# Designing a nanobody against cyclin-dependent kinases regulatory subunit 2

The target is cyclin-dependent kinases regulatory subunit 2: MAHKQIYYSDKYFDEHYEYRHVMLPRELSKQVPKTHLMSEEEWRRLGVQQSLGWVHYMIHEPEPHILLFRRPLPKEQQK

The starting nanobody, numbered sequentially along its chain, is: DVQLQASGGGSVQAGGSLRLSCVASQNISRINPLGWYRQVPGSQRERVALIVLSAAEYAGSVEGRFTISRDNAKNSIYLQMNNLKPEDSAVYYCRAGSSSKYWGQGTQVTVSS

Folding the sequences together gives this model.
């Protein structure tokens, strides 16, 4: 069986949030719900490994294997 | 830093349409988020549209009427504004992430009833 890796993008930012997206292998992407945004427990069950506070905030419907995450910036970075 | 230049504003009657363009000085294919903002004099800027990759999010006041898009080959983002209302009158700005502290001049949209 070929090894499959979850790809984690570099972080990117706006005034209020930091962002990242995660690309799932084809077989994991079939397990992504199409009807709701995933809770932390749900995306960790898929094997996504990242620190606390990330929110699955938007469904990328054309490419459902791409999970879009954001979390609020620390207050010192909101200046 | 990515420099962005917005254009395409103008005057239109209510119910009309406009398409705004924003051309970047450098390649935007890996730049996220991209956004359109607007400001009425005396008020704070508000974000009306956000695009990350090809996924879009809108302010509730414009959802269903405005469409943000990106064309990475042309280093551009667009805002298609349909069914315009007088309350959409504002200066519109585009922005790439948090890359610039300066907003530039923007493009004026004026919607008359």
């Amino acid at each position: 069986m070929a090894h499959k890796q979850i790809y984690y993008s570099d972080k990117y930012f706006d005034e209020h949030y930091e962002y990242r997206h995660v690309m799932l292998p084809r077989e994991l992407s079939k397990q992504v719900p199409k009807t709701h945004l995933m809770s932390e427990e749900e995306w960790r069950r898929l094997g996504v490994q990242q620190s606390l506070g990330w929110v699955h905030y938007m469904i990328h419907e054309p490419e459902p294997h791409i999970l879009l995450f954001r979390r609020p910036l620390p207050k010192e970075q909101q200046k | 830093d990515v420099q962005l230049q917005a254009s395409g504003g103008g005057s239109v009657q209510a119910g009309g349409s406009l398409r705004l363009s924003c051309v970047a000085s450098q390649n935007i294919s890996r730049i996220n988020p991209l956004g359109w903002y607007r400001q009425v004099p005396g008020s704070q800027r508000e974000r009306v549209a956000l695009i990350v990759l090809s996924a879009a999010e809108y302010a509730g006041s414009v959802e269903g009427r405005f469409t943000i898009s990106r064309d990475n080959a042309k280093n551009s983002i667009y805002l298609q504004m349909n069914n315009l209302k007088p309350e959409d009158s504002a200066v519109y700005y585009c922005r790439a992430g948090s890359s610039s502290k300066y907003w530039g001049q923007g493009t004026q949209v004026t919607v008359s009833s």

All structures and binding changes here come from a model's predictions of each variant's interface, not from measurements.

## Trial 1

What happens when the nanobody takes N32L in CDR1 and V52I in CDR2?

The pair is predicted to impair binding severely. Originally, N32 and V52 both rest against target Y12. The variant docks differently, with I52 against target Y12 and H21 and L32 only grazing target M58. Either change could be behind the shift, and the starting design remains the incumbent.

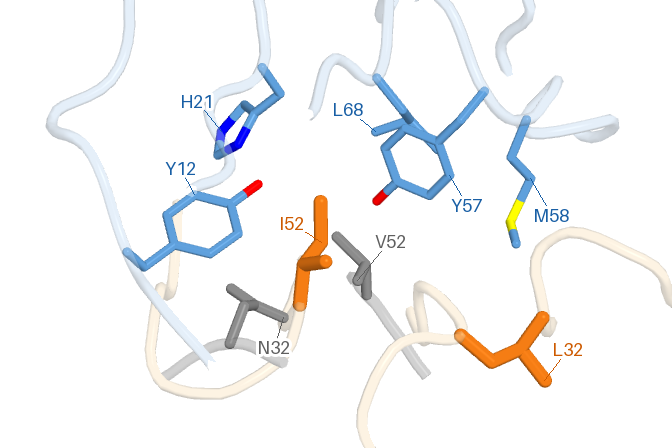
V52I and N32L are shown near target Y12, H21 and M58, with old side chains gray, new ones orange and target residues blue. Here and below, any dashes link polar atoms that lie close in one sampled model; the discussion ignores those that don't recur across predictions.

## Trial 2

How does the binder fare with P33L in CDR1 and S98N in CDR3?

A large loss of binding is predicted. In the incumbent, P33 lies against target D14 and Y19, while S98 touches target D14 and shares a backbone hydrogen bond with target F13. The variant cannot be placed reliably, so its new contacts are unknown.

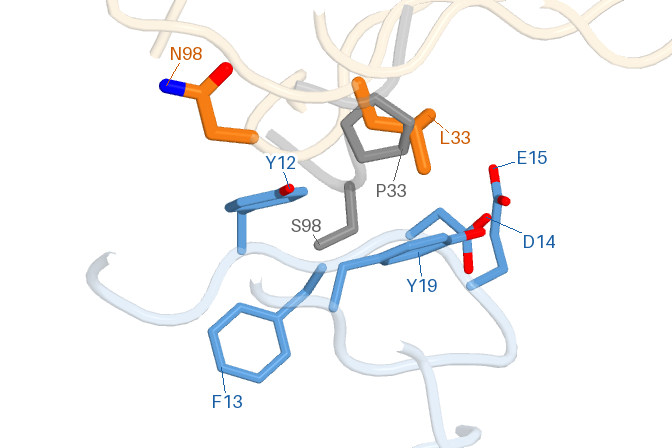
P33L and S98N are laid onto the earlier pose beside target F13, D14 and Y19.

## Trial 3

What if S98N is paired with N32Y in CDR1?

This too is predicted to impair binding greatly. Y32 and N98 both meet target Y12, but position 98 gives up its backbone bond to target F13. In CDR2, L53 leaves target H21, S54 loses its backbone bond to target H60, and A55 stops packing there. The disturbance seems to spread across the interface.

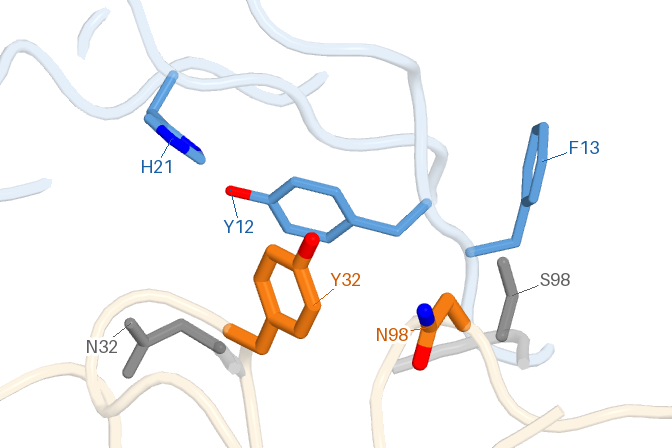
S98N and N32Y appear near target Y12, F13 and H21, with the old binder laid onto the new pose.

## Trial 4

What follows from S54V in CDR2 with R95N and S98K in CDR3?

Together they are predicted to impair binding. Valine lacks the hydroxyl of S54, which hydrogen-bonds to target H60, and neutral asparagine cannot replace the salt bridge from R95 to target E15. The binder adopts another pose, where K98 lies against target M58, V54 brushes target Y12 and N95 skims target H60 and P62. The lost polar links may have helped set its orientation.

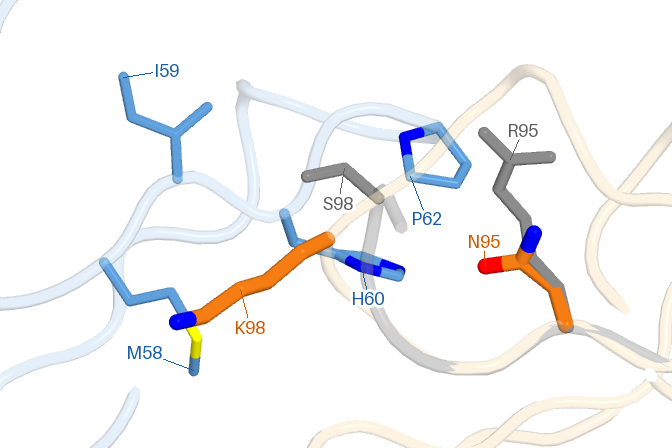
S98K and R95N appear near target M58, H60 and P62, with the old binder laid onto the new pose.

## Trial 5

How do P33H in CDR1 and A55Q in CDR2 affect the design?

They are predicted to impair binding sharply, and no dependable pose emerges. The incumbent sets P33 against target D14 and Y19, and A55 against target M58 and H60. Both replacements are larger and more polar, which may suit one or both sites poorly.

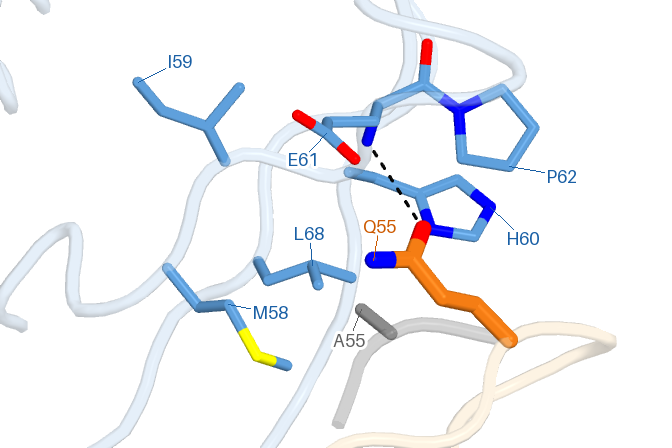
A55Q is shown with target M58, H60 and L68.

## Trial 6

What do N32Y, P33L and L34M, all in CDR1, do together?

They are predicted to improve binding, and this variant becomes the incumbent. Y32 keeps the contact with target Y12 and also reaches target H21. L33 sits against target Y12 and Y19, where proline met D14 and Y19. Binder position 34 makes no steady contact before or after. Elsewhere, V52 gains target M58, while S54 keeps only its backbone bond to target H60 and R95 only its salt bridge to target E15.

Tyrosine and leucine plausibly cover the target's aromatic patch more fully. Yet each also appears in an earlier rejected pair, so context matters and no single change earns the credit.

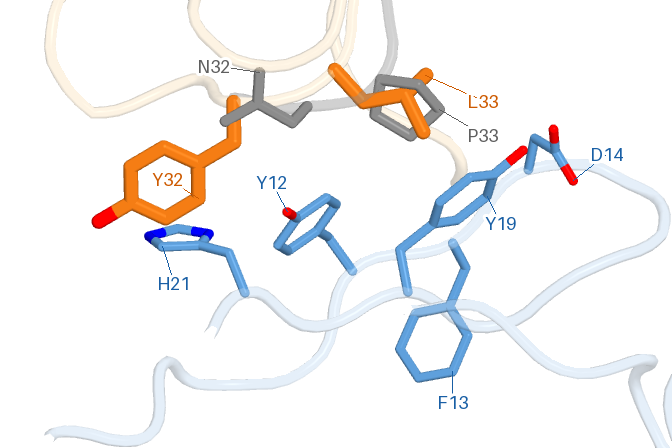
P33L and N32Y are shown with target Y12, Y19 and H21.

## Trial 7

With the new CDR1 in place, what comes of E57Y in CDR2 and S98R in CDR3?

Predicted binding is badly impaired, and the variant has no trustworthy pose. Tyrosine removes the charge that pairs binder E57 with target R70. Arginine puts a long, charged side chain where the small S98 fits against target F13 and D14 and bonds to the F13 backbone. Either could be costly.

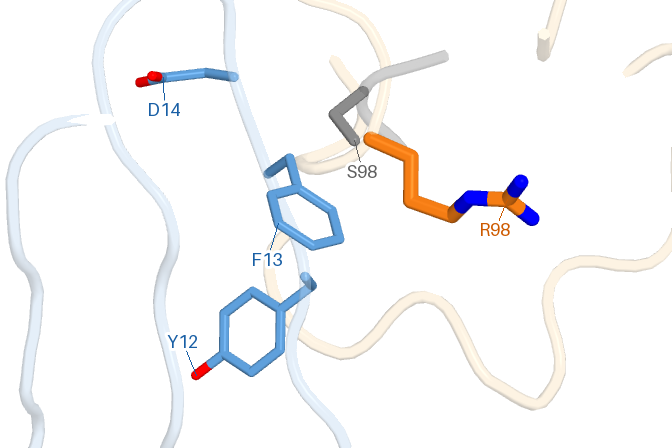
S98R is shown beside target Y12, F13 and D14.

## Trial 8

How does the incumbent respond to Y32F in CDR1 and A56F in CDR2?

These changes are predicted to impair binding heavily. F32 meets target Y12 and H21 as tyrosine does, and F56, like alanine, only grazes target M58. Other contacts shuffle: binder V52, L53 and S98 lose target M58, H60 and D14 respectively, while L33, S54 and W103 gain interactions with target F13, H60 and E15. The contacts do not clearly explain so large a drop.

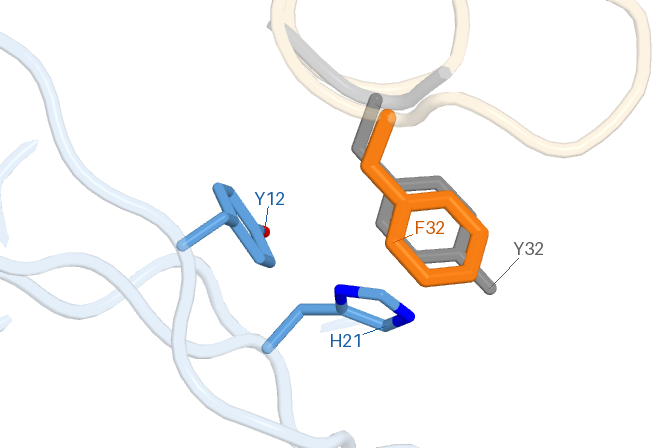
Y32F is shown with target Y12 and H21.

## Trial 9

What is the effect of A56I and E57D in CDR2 plus S98M in CDR3?

The combination is predicted to impair binding severely, leaving the pose uncertain. Aspartate keeps the charge of E57 but may be too short to reach target R70. Methionine adds bulk and removes a hydroxyl beside target F13 and D14, while isoleucine enlarges a residue that hardly meets target M58. Their effects cannot be separated.

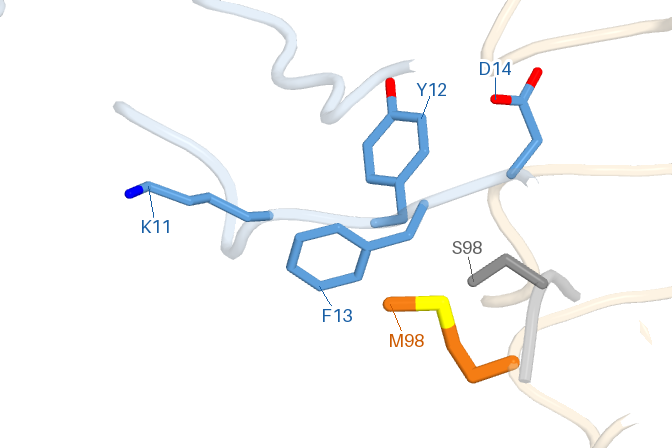
S98M is laid onto the earlier pose near target Y12, F13 and D14.

## Trial 10

What if CDR2 takes tyrosines through L50Y, V52Y and E57Y?

Modelled binding falls steeply, with no reliable placement. In the incumbent, L50 lightly touches target Y19, V52 nestles against target Y12 and M58, and E57 pairs with target R70. The rings may crowd this surface, and the charge needed for the salt bridge is gone.

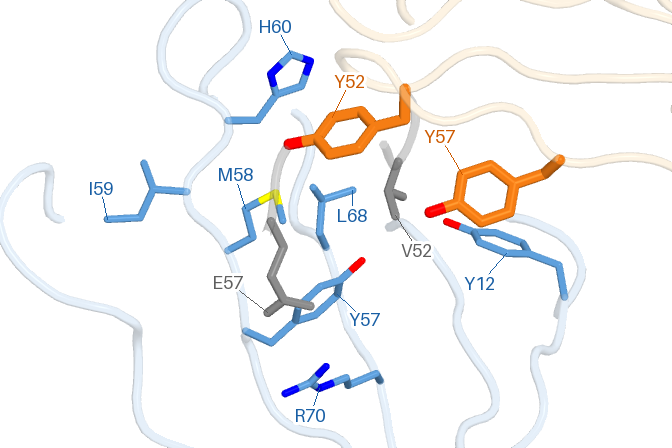
V52Y and E57Y are shown with target Y12, M58 and R70.

## Trial 11

How do the CDR2 changes A55Q and E57W play out?

They are predicted to impair binding greatly, and the pose is again unresolved. Glutamine may not fit where A55 meets target M58 and H60, and tryptophan cannot form a salt bridge with target R70. Every replacement of binder E57 so far fares poorly, though always alongside other changes.

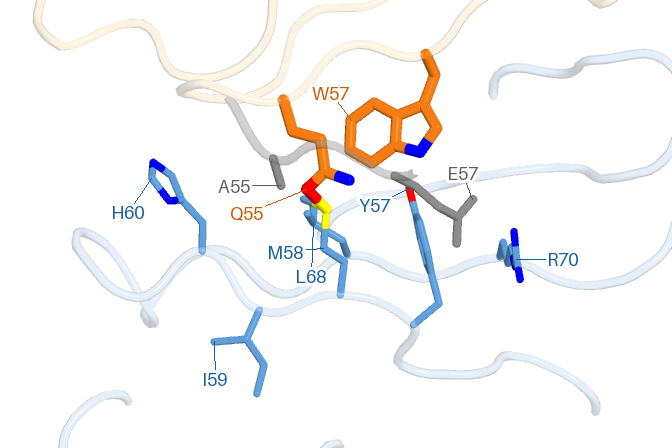
A55Q and E57W are shown with target M58, H60 and R70.

## Trial 12

What results from S54N in CDR2 and S98N in CDR3?

The pair is predicted to improve binding, and both changes join the incumbent. N54 preserves the backbone hydrogen bond to target H60. N98 trades packing against target F13 and D14 for target Y12, and bonds backbone to backbone with F13. Binder L33 also picks up target F13.

Closer packing around target Y12 and F13 may explain the gain. S98N also belongs to the rejected variants of trials 2 and 3, which suggests that its value depends on the remodelled CDR1 or on N54.

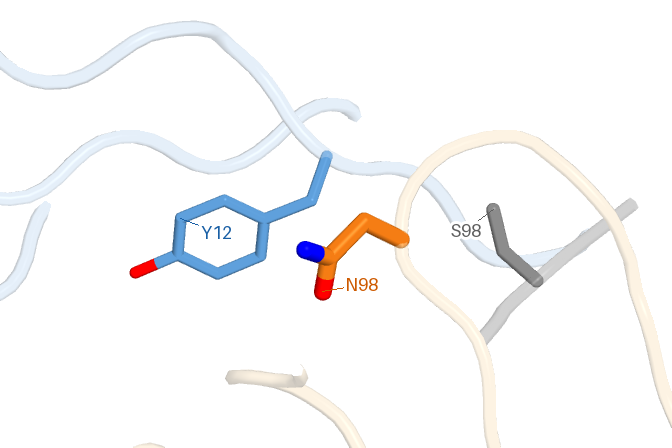
S98N appears beside target Y12, with the old binder laid onto the new pose.

## Trial 13

Where do Y32M in CDR1 and L53T and N54V in CDR2 take this design?

They are predicted to impair binding sharply, and no credible pose results. Methionine removes the ring that meets target Y12 and H21. Threonine is shorter and more polar than L53, which lies against target H21, H60 and I66. Lost packing is a likely cause, though valine could also disturb the backbone bond from position 54 to target H60.

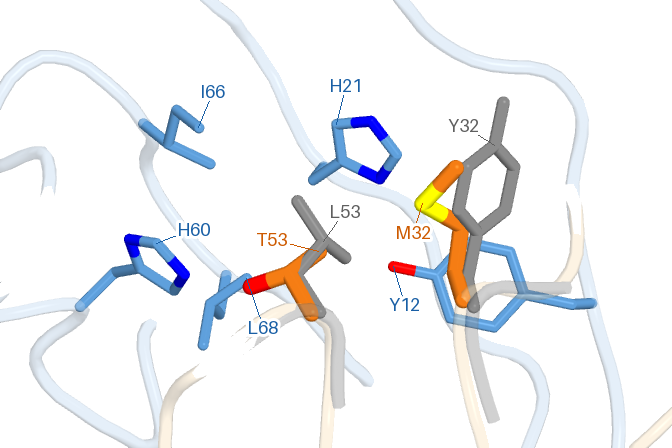
L53T and Y32M are laid onto the earlier pose near target Y12, H21, H60 and I66.

## Trial 14

What do A55V in CDR2 and S99D in CDR3 bring?

Binding is predicted to be much impaired. V55 retains target M58 and H60 and adds L68, whereas D99 loses serine's faint touch on target F13. Binder Y37 gains target E15, and V52 swaps target M58 for Y19. However, L33 leaves target F13, and N54 loses its backbone bond to target H60. The new contacts apparently fail to make up for those displaced.

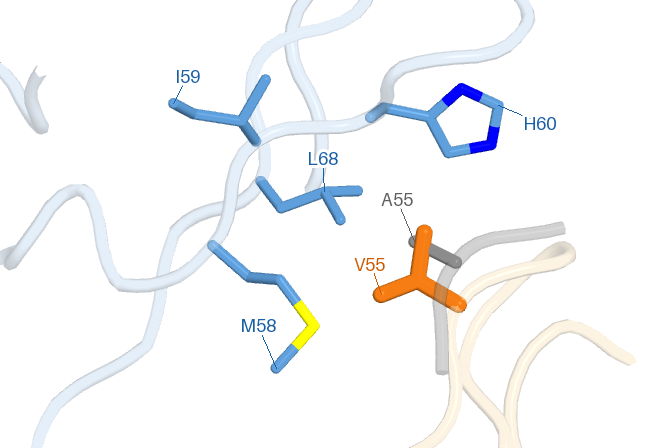
A55V is shown with target M58, H60 and L68.

## Trial 15

How does the binder do with R95K and S99F in CDR3?

The model predicts a large impairment of binding and cannot settle on a pose. Lysine keeps the positive charge but may not reproduce the reach and geometry of the salt bridge from R95 to target E15. Alternatively, phenylalanine may be too bulky where S99 only skims target F13.

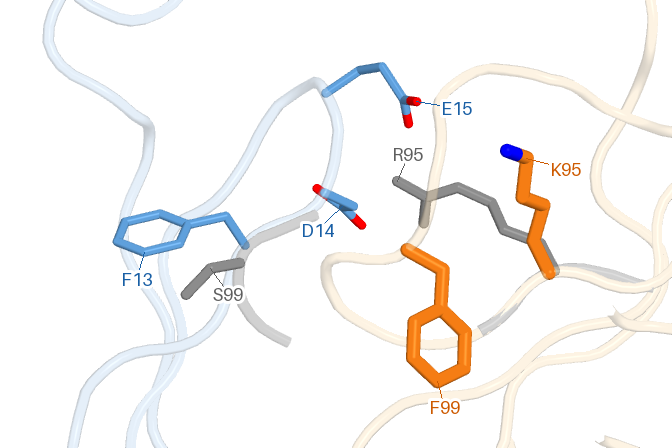
R95K and S99F are laid onto the earlier pose beside target F13, D14 and E15.

## Trial 16

What happens with L33R in CDR1 and L50K and N54Q in CDR2?

These are predicted to impair binding severely, with no dependable pose. The incumbent's L33 sits among target Y12, F13, D14 and Y19, a largely aromatic site that may accept a charge poorly. Lysine at binder position 50 could repel nearby target R70. Whether Q54 could keep the backbone bond to target H60 is unknown.

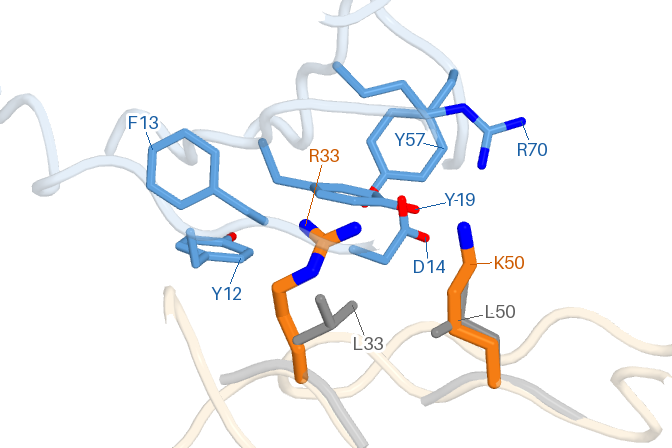
L33R and L50K are laid onto the earlier pose near target Y12, F13, Y19 and R70.

## Trial 17

What is the result of V52T and A56S in CDR2?

Adding these hydroxyl groups is predicted to impair binding greatly, so the incumbent stands. The nanobody docks differently: T52 keeps target Y12 but loses M58, and S56 loses alanine's light touch on that same methionine. Greater polarity may be unwelcome beside its nonpolar side chain.

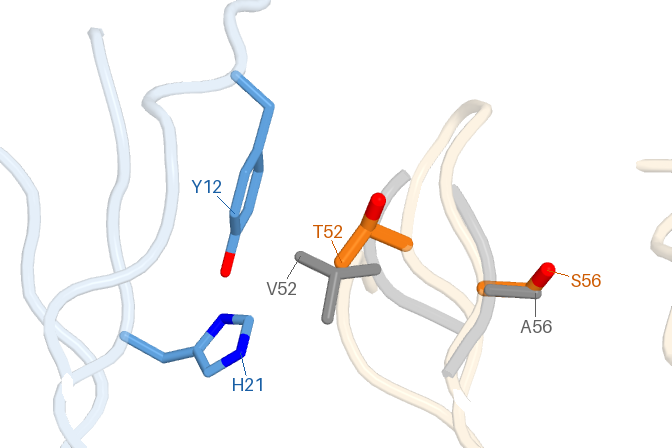
V52T and A56S appear with target Y12 and H21, with the old binder laid onto the new pose.

## The final design and what the target favors

The best design comes from trial 12. It carries N32Y, P33L, L34M, S54N and S98N, and is predicted to bind far better than the starting nanobody, with a confidently modelled interface.

Its sequence is: DVQLQASGGGSVQAGGSLRLSCVASQNISRIYLMGWYRQVPGSQRERVALIVLNAAEYAGSVEGRFTISRDNAKNSIYLQMNNLKPEDSAVYYCRAGNSSKYWGQGTQVTVSS

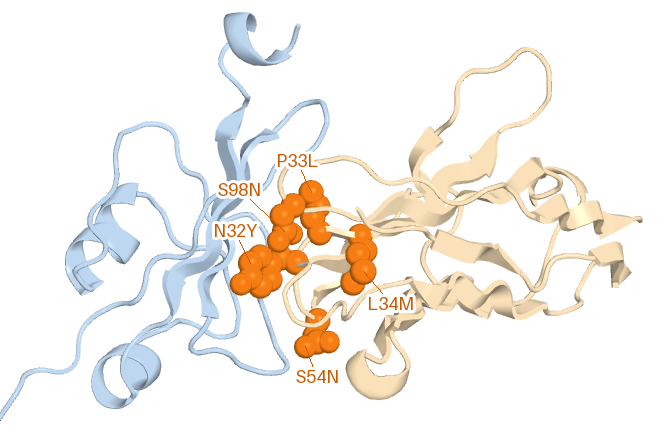
The final complex shows the target in pale blue and the binder in pale orange, with side chains that differ from the start as orange spheres.

The predictions favor aromatic and nonpolar cover for the target's rings, with binder Y32 against target Y12 and H21, and binder L33 against target Y12, F13 and Y19. In CDR2 they favor modest aliphatic side chains: V52 against target Y12 and M58, L53 against target H21, H60 and I66, and the small A55 against target M58 and H60.

Around this packing, the favored design has compact polar residues, N54 and N98, with backbone hydrogen bonds to target H60 and F13. It also complements the target's charges, pairing binder R47 with target D14, binder E57 with target R70, and binder R95 and K101 with target E15.

The predictions disfavor variants that add bulk at binder positions 52, 55 or 56, put polar residues at 33, 52 or 53, place long side chains at 98, or replace E57 or R95, even with the same charge. Because every trial combines changes, these preferences describe combinations, and a residue rejected in one setting can belong to a better design in another.